# Fitting a minibinder to an acidic surface on a bacteriocin

How can a small helical protein engage a surface that mixes acidic side chains, exposed backbone, leucines and aromatic rings? Covering nonpolar groups is generally favorable, but polar groups that lose their water need new partners. That is the problem posed by this site on a bacteriocin from Erysipelotrichaceae.

Target sequence: MKKIFLGLLCILMMCGCTGKGKIEYASIDHVFEKMDHKDTFLLLISKESCIHCKALKEMLEDTLKKQDVVLYTVQLDESSEEATQKDKDRLRERFEDADLTPHVFYIEKGEVKDDLLGYQENHPEYFWDWVNNLPKSS

Starting binder, 63 residues: QTEEEKAFLRMFQNGSFELYKIRLRRKAKKDPSYARRVIEYLEKNPGISEEFYLLAKEIAESQ

Modelled complex:
């Protein structure tokens, strides 16, 4: 009980830091490096041509600064169909269904633990419900 | 509620049908009982999604 109460107090004392949420673009190599180092993080796989990816990012522009969430983002290379397929093939080595977008993965200590496929533009609360029910890292 | 049942609810709520039908077909290919488990869930919880119910029945019948 004291551990839970102390954890809640620490969260409240960090309210001034809740505006640190952001999208952090990263390469596939950087994401794999973070996994190899046993990092815990959220990953979005997206494409510029993906209309639901754009809707998700627009919603996040309005909401992320009020959150304590960093969303690492890989945007697939759409310079050619071959480049896109190469990125998808690399990502599918570690991420099931990484070819389907938008796709958010929760990585805990270098291992994929959960994922959220798709985005319902009329229900942004579904995204935040999923994020808020993830295990708290501490 | 099991982790699989939570995943089913996310499929019904968060996904476009076009996107999640691909995932459903892939999971059913790897696990032949998956489509039947989706059917059982939707029969216990009627009215959630006719689209996914019909798709899961189609997949189960094709296996």
């Amino acid at each position: 009980m004291k551990k839970i109460f102390l954890g809640l107090l620490c969260i409240l004392m960090m309210c001034g830091c809740t505006g640190k949420g952001k999208i952090e673009y990263a390469s596939i190599d950087h994401v794999f490096e973070k996994m190899d180092h046993k990092d815990t993080f959220l990953l979005l796989i997206s494409k510029e041509s993906c209309i639901h990816c754009k809707a998700l990012k627009e919603m996040l522009e309005d909401t992320l600064k009020k959150q304590d969430v960093v969303l690492y983002t890989v945007q697939l290379d759409e310079s050619s169909e071959e480049a896109t397929q190469k990125d998808k093939d690399r990502l599918r080595e570690r991420f099931e269904d990484a070819d389907l977008t938008p796709h958010v993965f929760y990585i805990e200590k270098g291992e994929v633990k959960d994922d959220l496929l798709g985005y319902q533009e009329n229900h942004p609360e579904y995204f935040w419900d999923w994020v808020n029910n993830l295990p708290k890292s501490s | 509620q099991t982790e699989e049942e939570k995943a089913f609810l996310r499929m019904f709520q968060n996904g476009s049908f076009e996107l999640y039908k691909i995932r459903l077909r892939r999971k059913a290919k790897k696990d032949p009982s998956y489509a039947r488990r989706v059917i059982e869930y939707l029969e216990k919880n009627p009215g959630i999604s006719e689209e996914f119910y019909l798709l899961a029945k189609e997949i189960a019948e094709s296996q």

All structures and outcomes here come from computed predictions, and none is measured.

At the start, the binder's first helix sets R10 against target D114 and W130, while N14 hydrogen-bonds to the target backbone. Its second helix points R23, R26 and K30 toward acidic residues. Every mutation is in the binder, and each mutant is built on the running best and compared with it.

## 1. Q13→F + Y20→R

Problem: Suppose someone swaps in Q13→F + Y20→R. Would that be an upgrade for binding?

Solution: No, the prediction is a large downgrade. Binder Q13 originally rests against target Y126, and Y20 touches target L117 and hydrogen-bonds to its backbone. The mutant cannot be placed reliably, so neither its new contacts nor the responsible mutation can be identified.

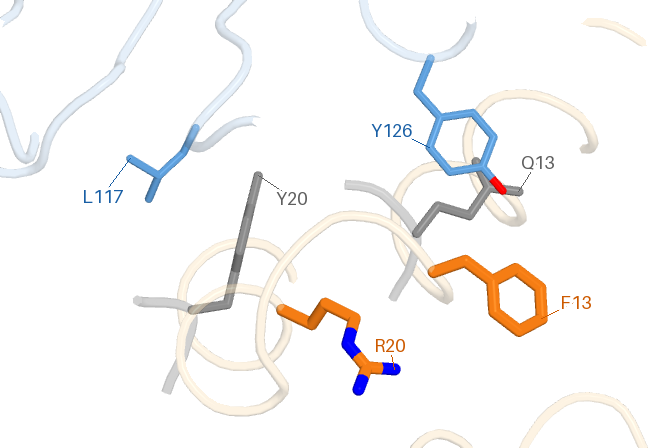
Q13→F + Y20→R near target L117 and Y126, with old side chains gray, new ones orange and target residues blue. Throughout, dashed lines are the polar contacts of just the one model drawn; the text goes by what most predictions agree on, which may be fewer bonds.

## 2. R10→K + I22→L + R26→T

Problem: Is the R10→K + I22→L + R26→T mutant a weaker or stronger partner for the target?

Solution: Much weaker, it appears from the prediction. Binder K10 keeps the salt bridge to target D114 and adds one to D115, and L22 still meets target L100. However, T26 loses arginine's bridges to target D97 and D99. That loss is a plausible cause, though the mutations are not separated here.

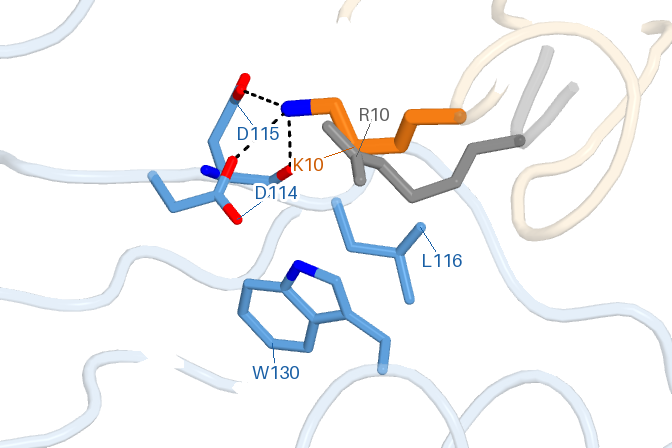
R10→K beside target D114, D115, L116 and W130.

## 3. Q13→S + N14→E

Problem: Would Q13→S + N14→E tighten or loosen the grip on the target?

Solution: It is predicted to loosen it greatly, leaving no dependable bound arrangement. Binder N14 normally hydrogen-bonds to the backbone of target L117 and G118. Glutamate's charged side chain cannot donate hydrogen bonds as an amide does, which may matter, but shortening residue 13 could also contribute.

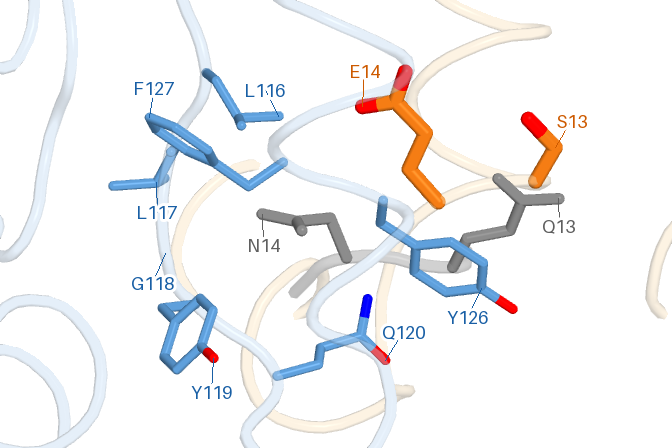
Q13→S + N14→E near target L116 through Q120, Y126 and F127.

## 4. I48→L

Problem: Can the I48→L mutant out-bind the running best?

Solution: Yes, it is predicted to, and the mutation is carried forward. This loop position makes no lasting target contact with either side chain. Elsewhere, binder R10 gains contacts with target L116 and the D115 backbone, while N14 trades some contacts for a backbone hydrogen bond to target Q120. The effect seems indirect, and the contacts do not clearly explain it.

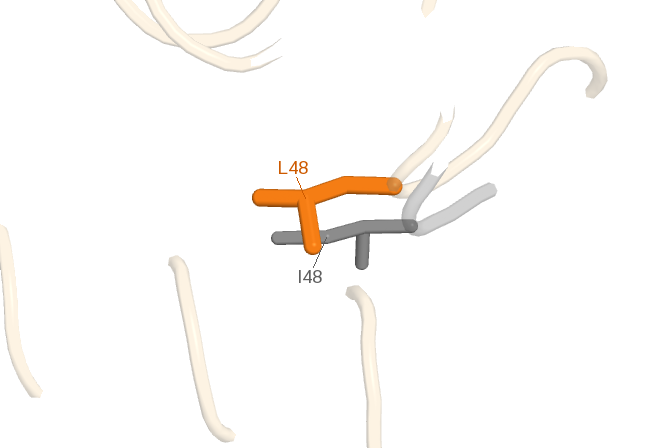
I48→L, with no target residue near enough to be drawn.

## 5. F12→V + Q13→R + L19→N

Problem: Does the F12→V + Q13→R + L19→N mutant show enhanced affinity over the running best?

Solution: Yes, predicted affinity is enhanced, and all three mutations stay. Binder R13 lies against target Y126, which Q13 only grazes in the previous design. N19 touches target L117 as leucine does, and position 12 has no stable contact either way. Binder N14 also regains target L116 and bonds to the L117 and G118 backbone. Arginine's longer side chain may help seat the helix, but the credit belongs to the group.

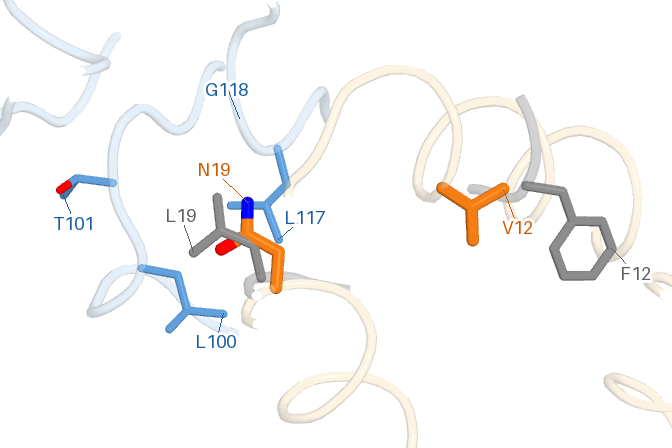
L19→N + F12→V with target L100, T101, L117 and G118.

## 6. R26→M

Problem: Suppose someone swaps in R26→M. Would binding get an upgrade?

Solution: No, a severe downgrade is predicted, with no trustworthy placement. On the second helix, binder R26 bridges target D97 and D99 despite sitting near the target's positive R92. Methionine removes both attraction and repulsion, and the outcome suggests that the attraction matters more.

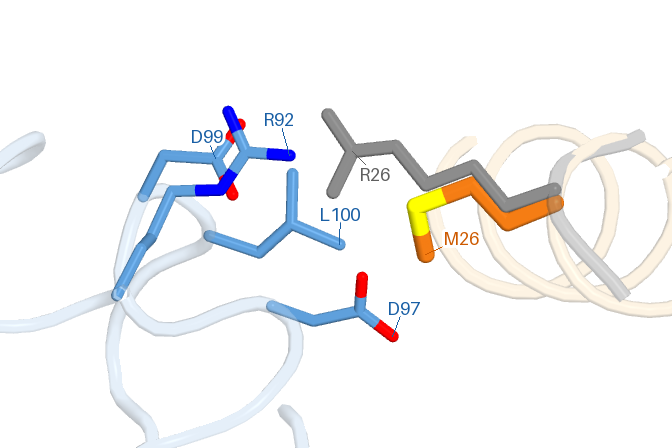
R26→M overlaid on the earlier design's pose, near target R92, D97, D99 and L100.

## 7. R10→K + N14→Y

Problem: Does R10→K + N14→Y make a weaker or stronger partner?

Solution: Far weaker, as modelled. Binder K10 retains target D114 but loses W130. Y14 reaches target D129, W130 and N133, giving up asparagine's backbone hydrogen bonds, and binder R13 leaves target Y126. The bulky ring may be a poor substitute for a compact amide, although lysine could share the blame.

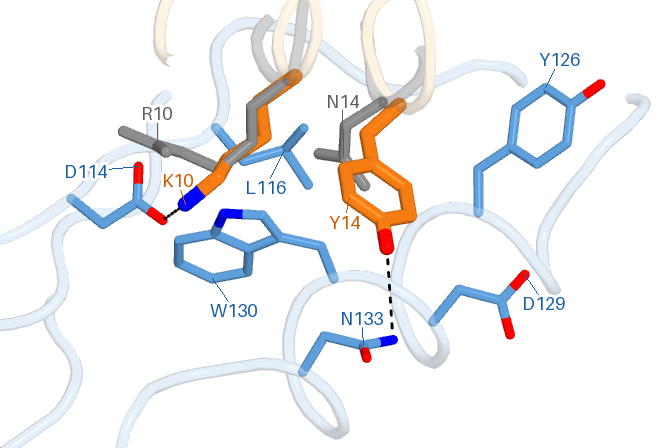
R10→K + N14→Y near target D114, D129, W130 and N133, with the old binder overlaid on the new pose.

## 8. R26→I

Problem: Would R26→I tighten or loosen the binder's hold?

Solution: Loosen it sharply, by prediction, and no reliable complex emerges. Branched, nonpolar isoleucine cannot replace arginine's salt bridges to target D97 and D99. Since flexible methionine also fares badly, missing charge is a likelier explanation than branching.

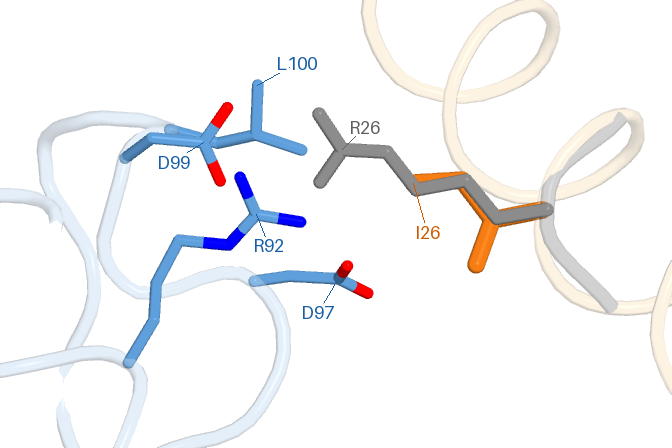
R26→I overlaid on the earlier design's pose, beside target R92, D97, D99 and L100.

## 9. R10→N

Problem: Can the R10→N mutant out-bind the running best?

Solution: No, it is predicted to fall far short. Binder R10 pairs with target D114 and leans on W130, whereas short, neutral N10 holds neither. The binder shifts, and its R13 and N14 lose contacts too. Arginine's reach and charge probably help position the whole first helix.

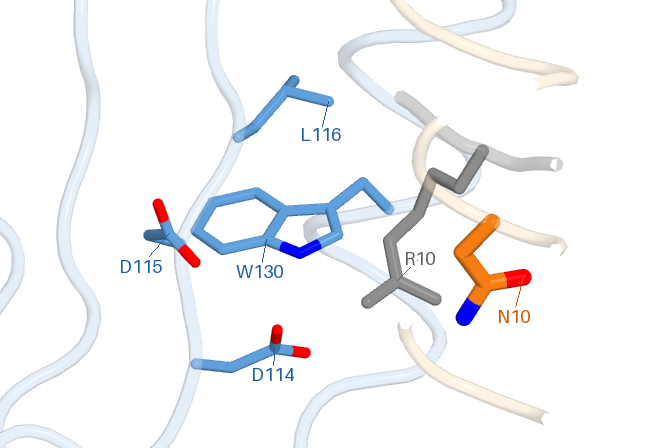
R10→N with target D114, D115, L116 and W130.

## 10. R10→M + R13→T + K30→F

Problem: Does R10→M + R13→T + K30→F enhance affinity over the running best?

Solution: No, expected affinity is greatly diminished, and the binder's placement becomes uncertain. Methionine cannot form binder R10's bridge to target D114, and threonine has less reach toward target Y126. Binder K30 only brushes target E96 beforehand, so the first-helix mutations are the likelier, though unproven, causes.

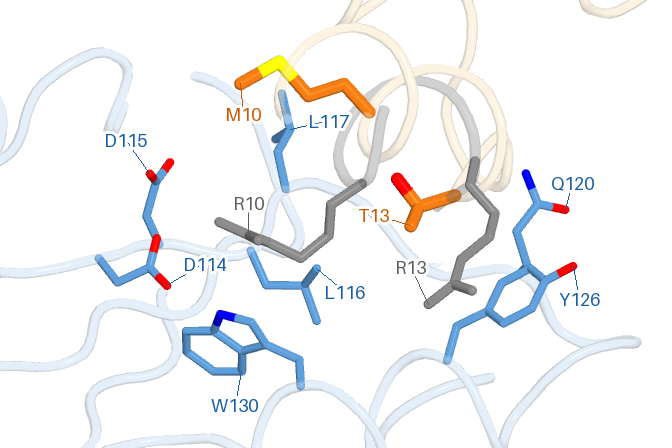
R10→M + R13→T overlaid on the earlier design's pose, near target D114, Q120, Y126 and W130.

## 11. R13→K

Problem: Suppose someone swaps in R13→K. Would that be an upgrade for binding?

Solution: No, the prediction is more of a wash, and the running best keeps R13. Lysine rests on target Y126 just as arginine does, suggesting that either long, positive side chain suits this spot.

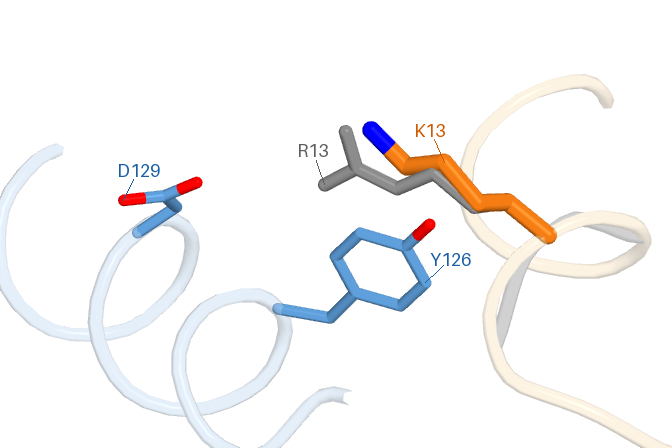
R13→K beside target Y126 and D129.

## 12. N14→R + R23→H

Problem: Is the N14→R + R23→H mutant a weaker or stronger partner?

Solution: Much weaker, the computation suggests, with no convincing bound position. Arginine may be too long to reproduce binder N14's bonds to the target backbone. Histidine, shorter and mostly neutral, is unlikely to preserve binder R23's bridges to target D97 and D115. Either change could account for the result.

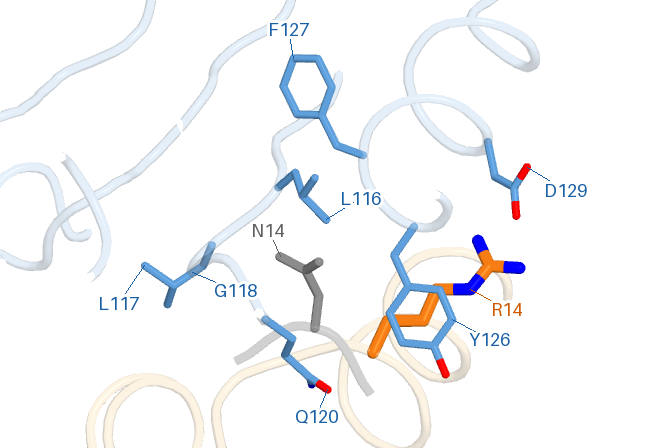
N14→R near target L116, L117, G118, Q120 and Y126.

## 13. R13→A + R26→L

Problem: Would R13→A + R26→L tighten or loosen the grip?

Solution: The modelled grip loosens drastically, and the arrangement is unresolved. Alanine removes most of the side chain that meets target Y126, while leucine offers no charge to target D97 and D99. Earlier results at binder position 26 could explain this alone, so alanine's cost is unknown.

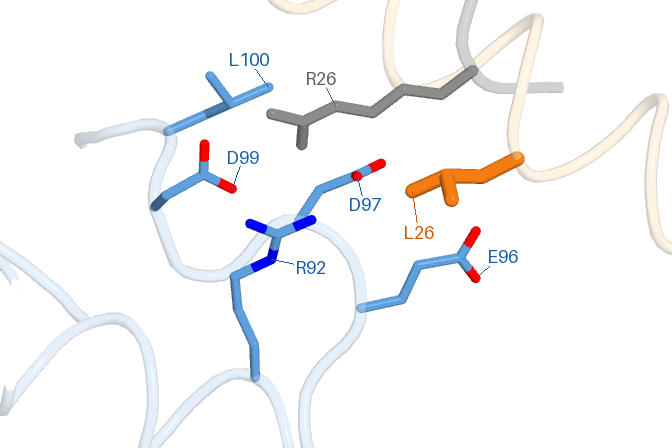
R26→L overlaid on the earlier design's pose, near target R92, E96, D97, D99 and L100.

## 14. S16→N + R23→Y

Problem: Can S16→N + R23→Y out-bind the running best?

Solution: No, its predicted binding falls far short. Binder Y23 still touches target L117 but lacks arginine's bridges to D97 and D115. In the binder's loop, N16 just skims target H52, where serine has no regular partner, and G15 loses its backbone bond to target Q120. Lost charge pairing is a reasonable explanation, though the loop change may contribute.

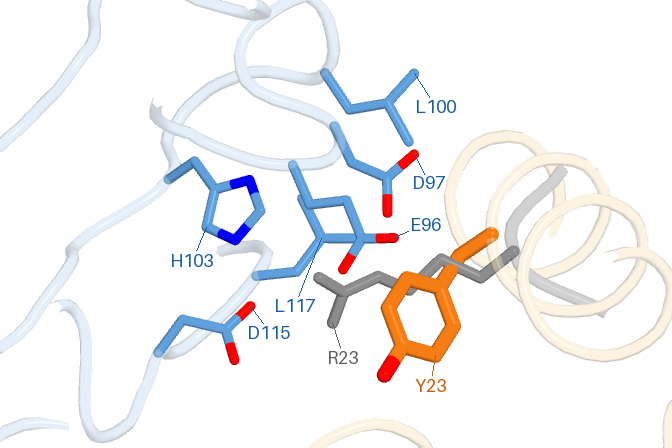
R23→Y among target D97, H103, D115 and L117.

## 15. K27→R + K29→E

Problem: Does the K27→R + K29→E mutant show enhanced affinity over the running best?

Solution: Yes, computed affinity is enhanced, and both mutations are kept. Neither original lysine on the second helix holds the target steadily. Now R27 forms a salt bridge with target E96, while E29 remains unengaged. Binder M11 also gains a contact with target L117 as R23 loses one. The new bridge plausibly helps, but its effect is not isolated.

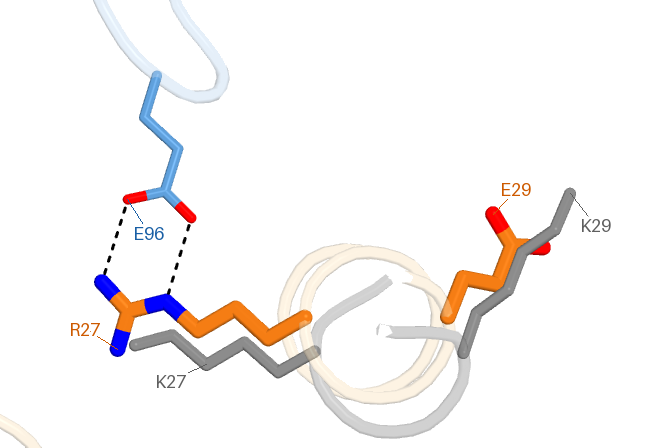
K27→R + K29→E with target E96.

## 16. R26→M + R27→F

Problem: Suppose someone swaps in R26→M + R27→F. Would that upgrade binding?

Solution: No, a major downgrade is predicted, and the mutant has no credible placement. Binder R26 and R27 pair with the target's acidic loop at E96, D97 and D99. Nonpolar replacements presumably leave those charges without partners.

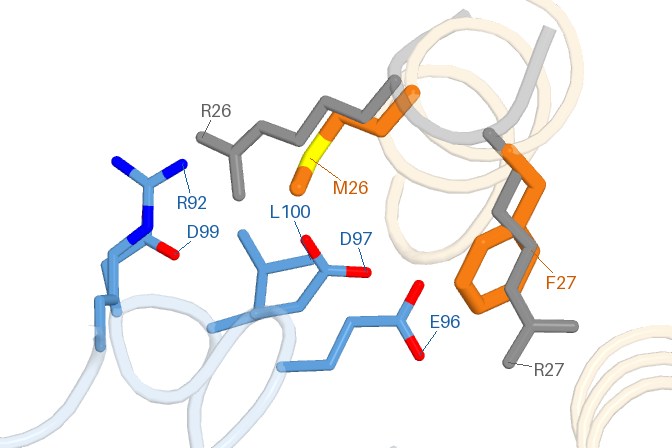
R26→M + R27→F overlaid on the earlier design's pose, near target R92, E96, D97, D99 and L100.

## What does this target want from a binder?

The overall best is mutant 15, which is predicted to bind far better than the start. It carries F12→V + Q13→R + L19→N + K27→R + K29→E + I48→L.

Final sequence: QTEEEKAFLRMVRNGSFENYKIRLRRRAEKDPSYARRVIEYLEKNPGLSEEFYLLAKEIAESQ

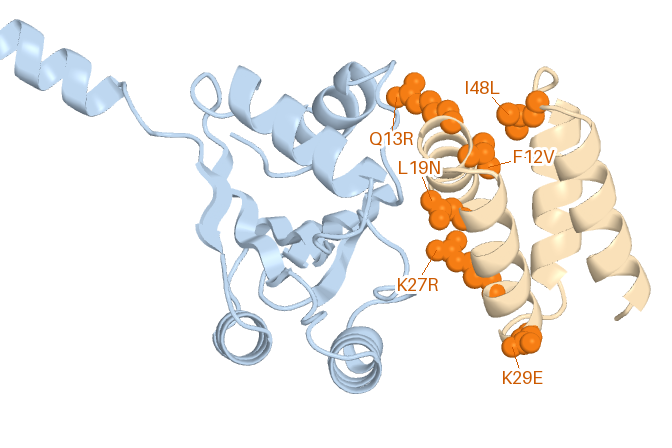
The whole final complex, with the target pale blue, the binder pale orange and side chains that differ from the start as orange spheres.

The predictions favor long, positive side chains facing the target's acids. The clearest cases, each supported by single mutations, are binder R26 against target D97 and D99, and binder R10 against target D114 and W130. Combined mutations also support binder R23 against target D97 and D115, and binder R27 against target E96.

Along the target backbone from L117 to Q120, the predictions favor a compact amide at binder position 14, beside the backbone bond from binder G15, although N14 is never changed alone. Binder position 13 accepts arginine or lysine against target Y126, and in the final complex its arginine also bridges to target D129. Binder M11 and N19 cover target L117, and binder I22 covers target L100, but their individual requirements remain untested.

The changes to avoid, by these predictions, are nonpolar residues at binder position 26 and a short, neutral residue at 10. With less certainty, they also argue against removing the charge at 23 or placing a bulky or charged side chain at 14.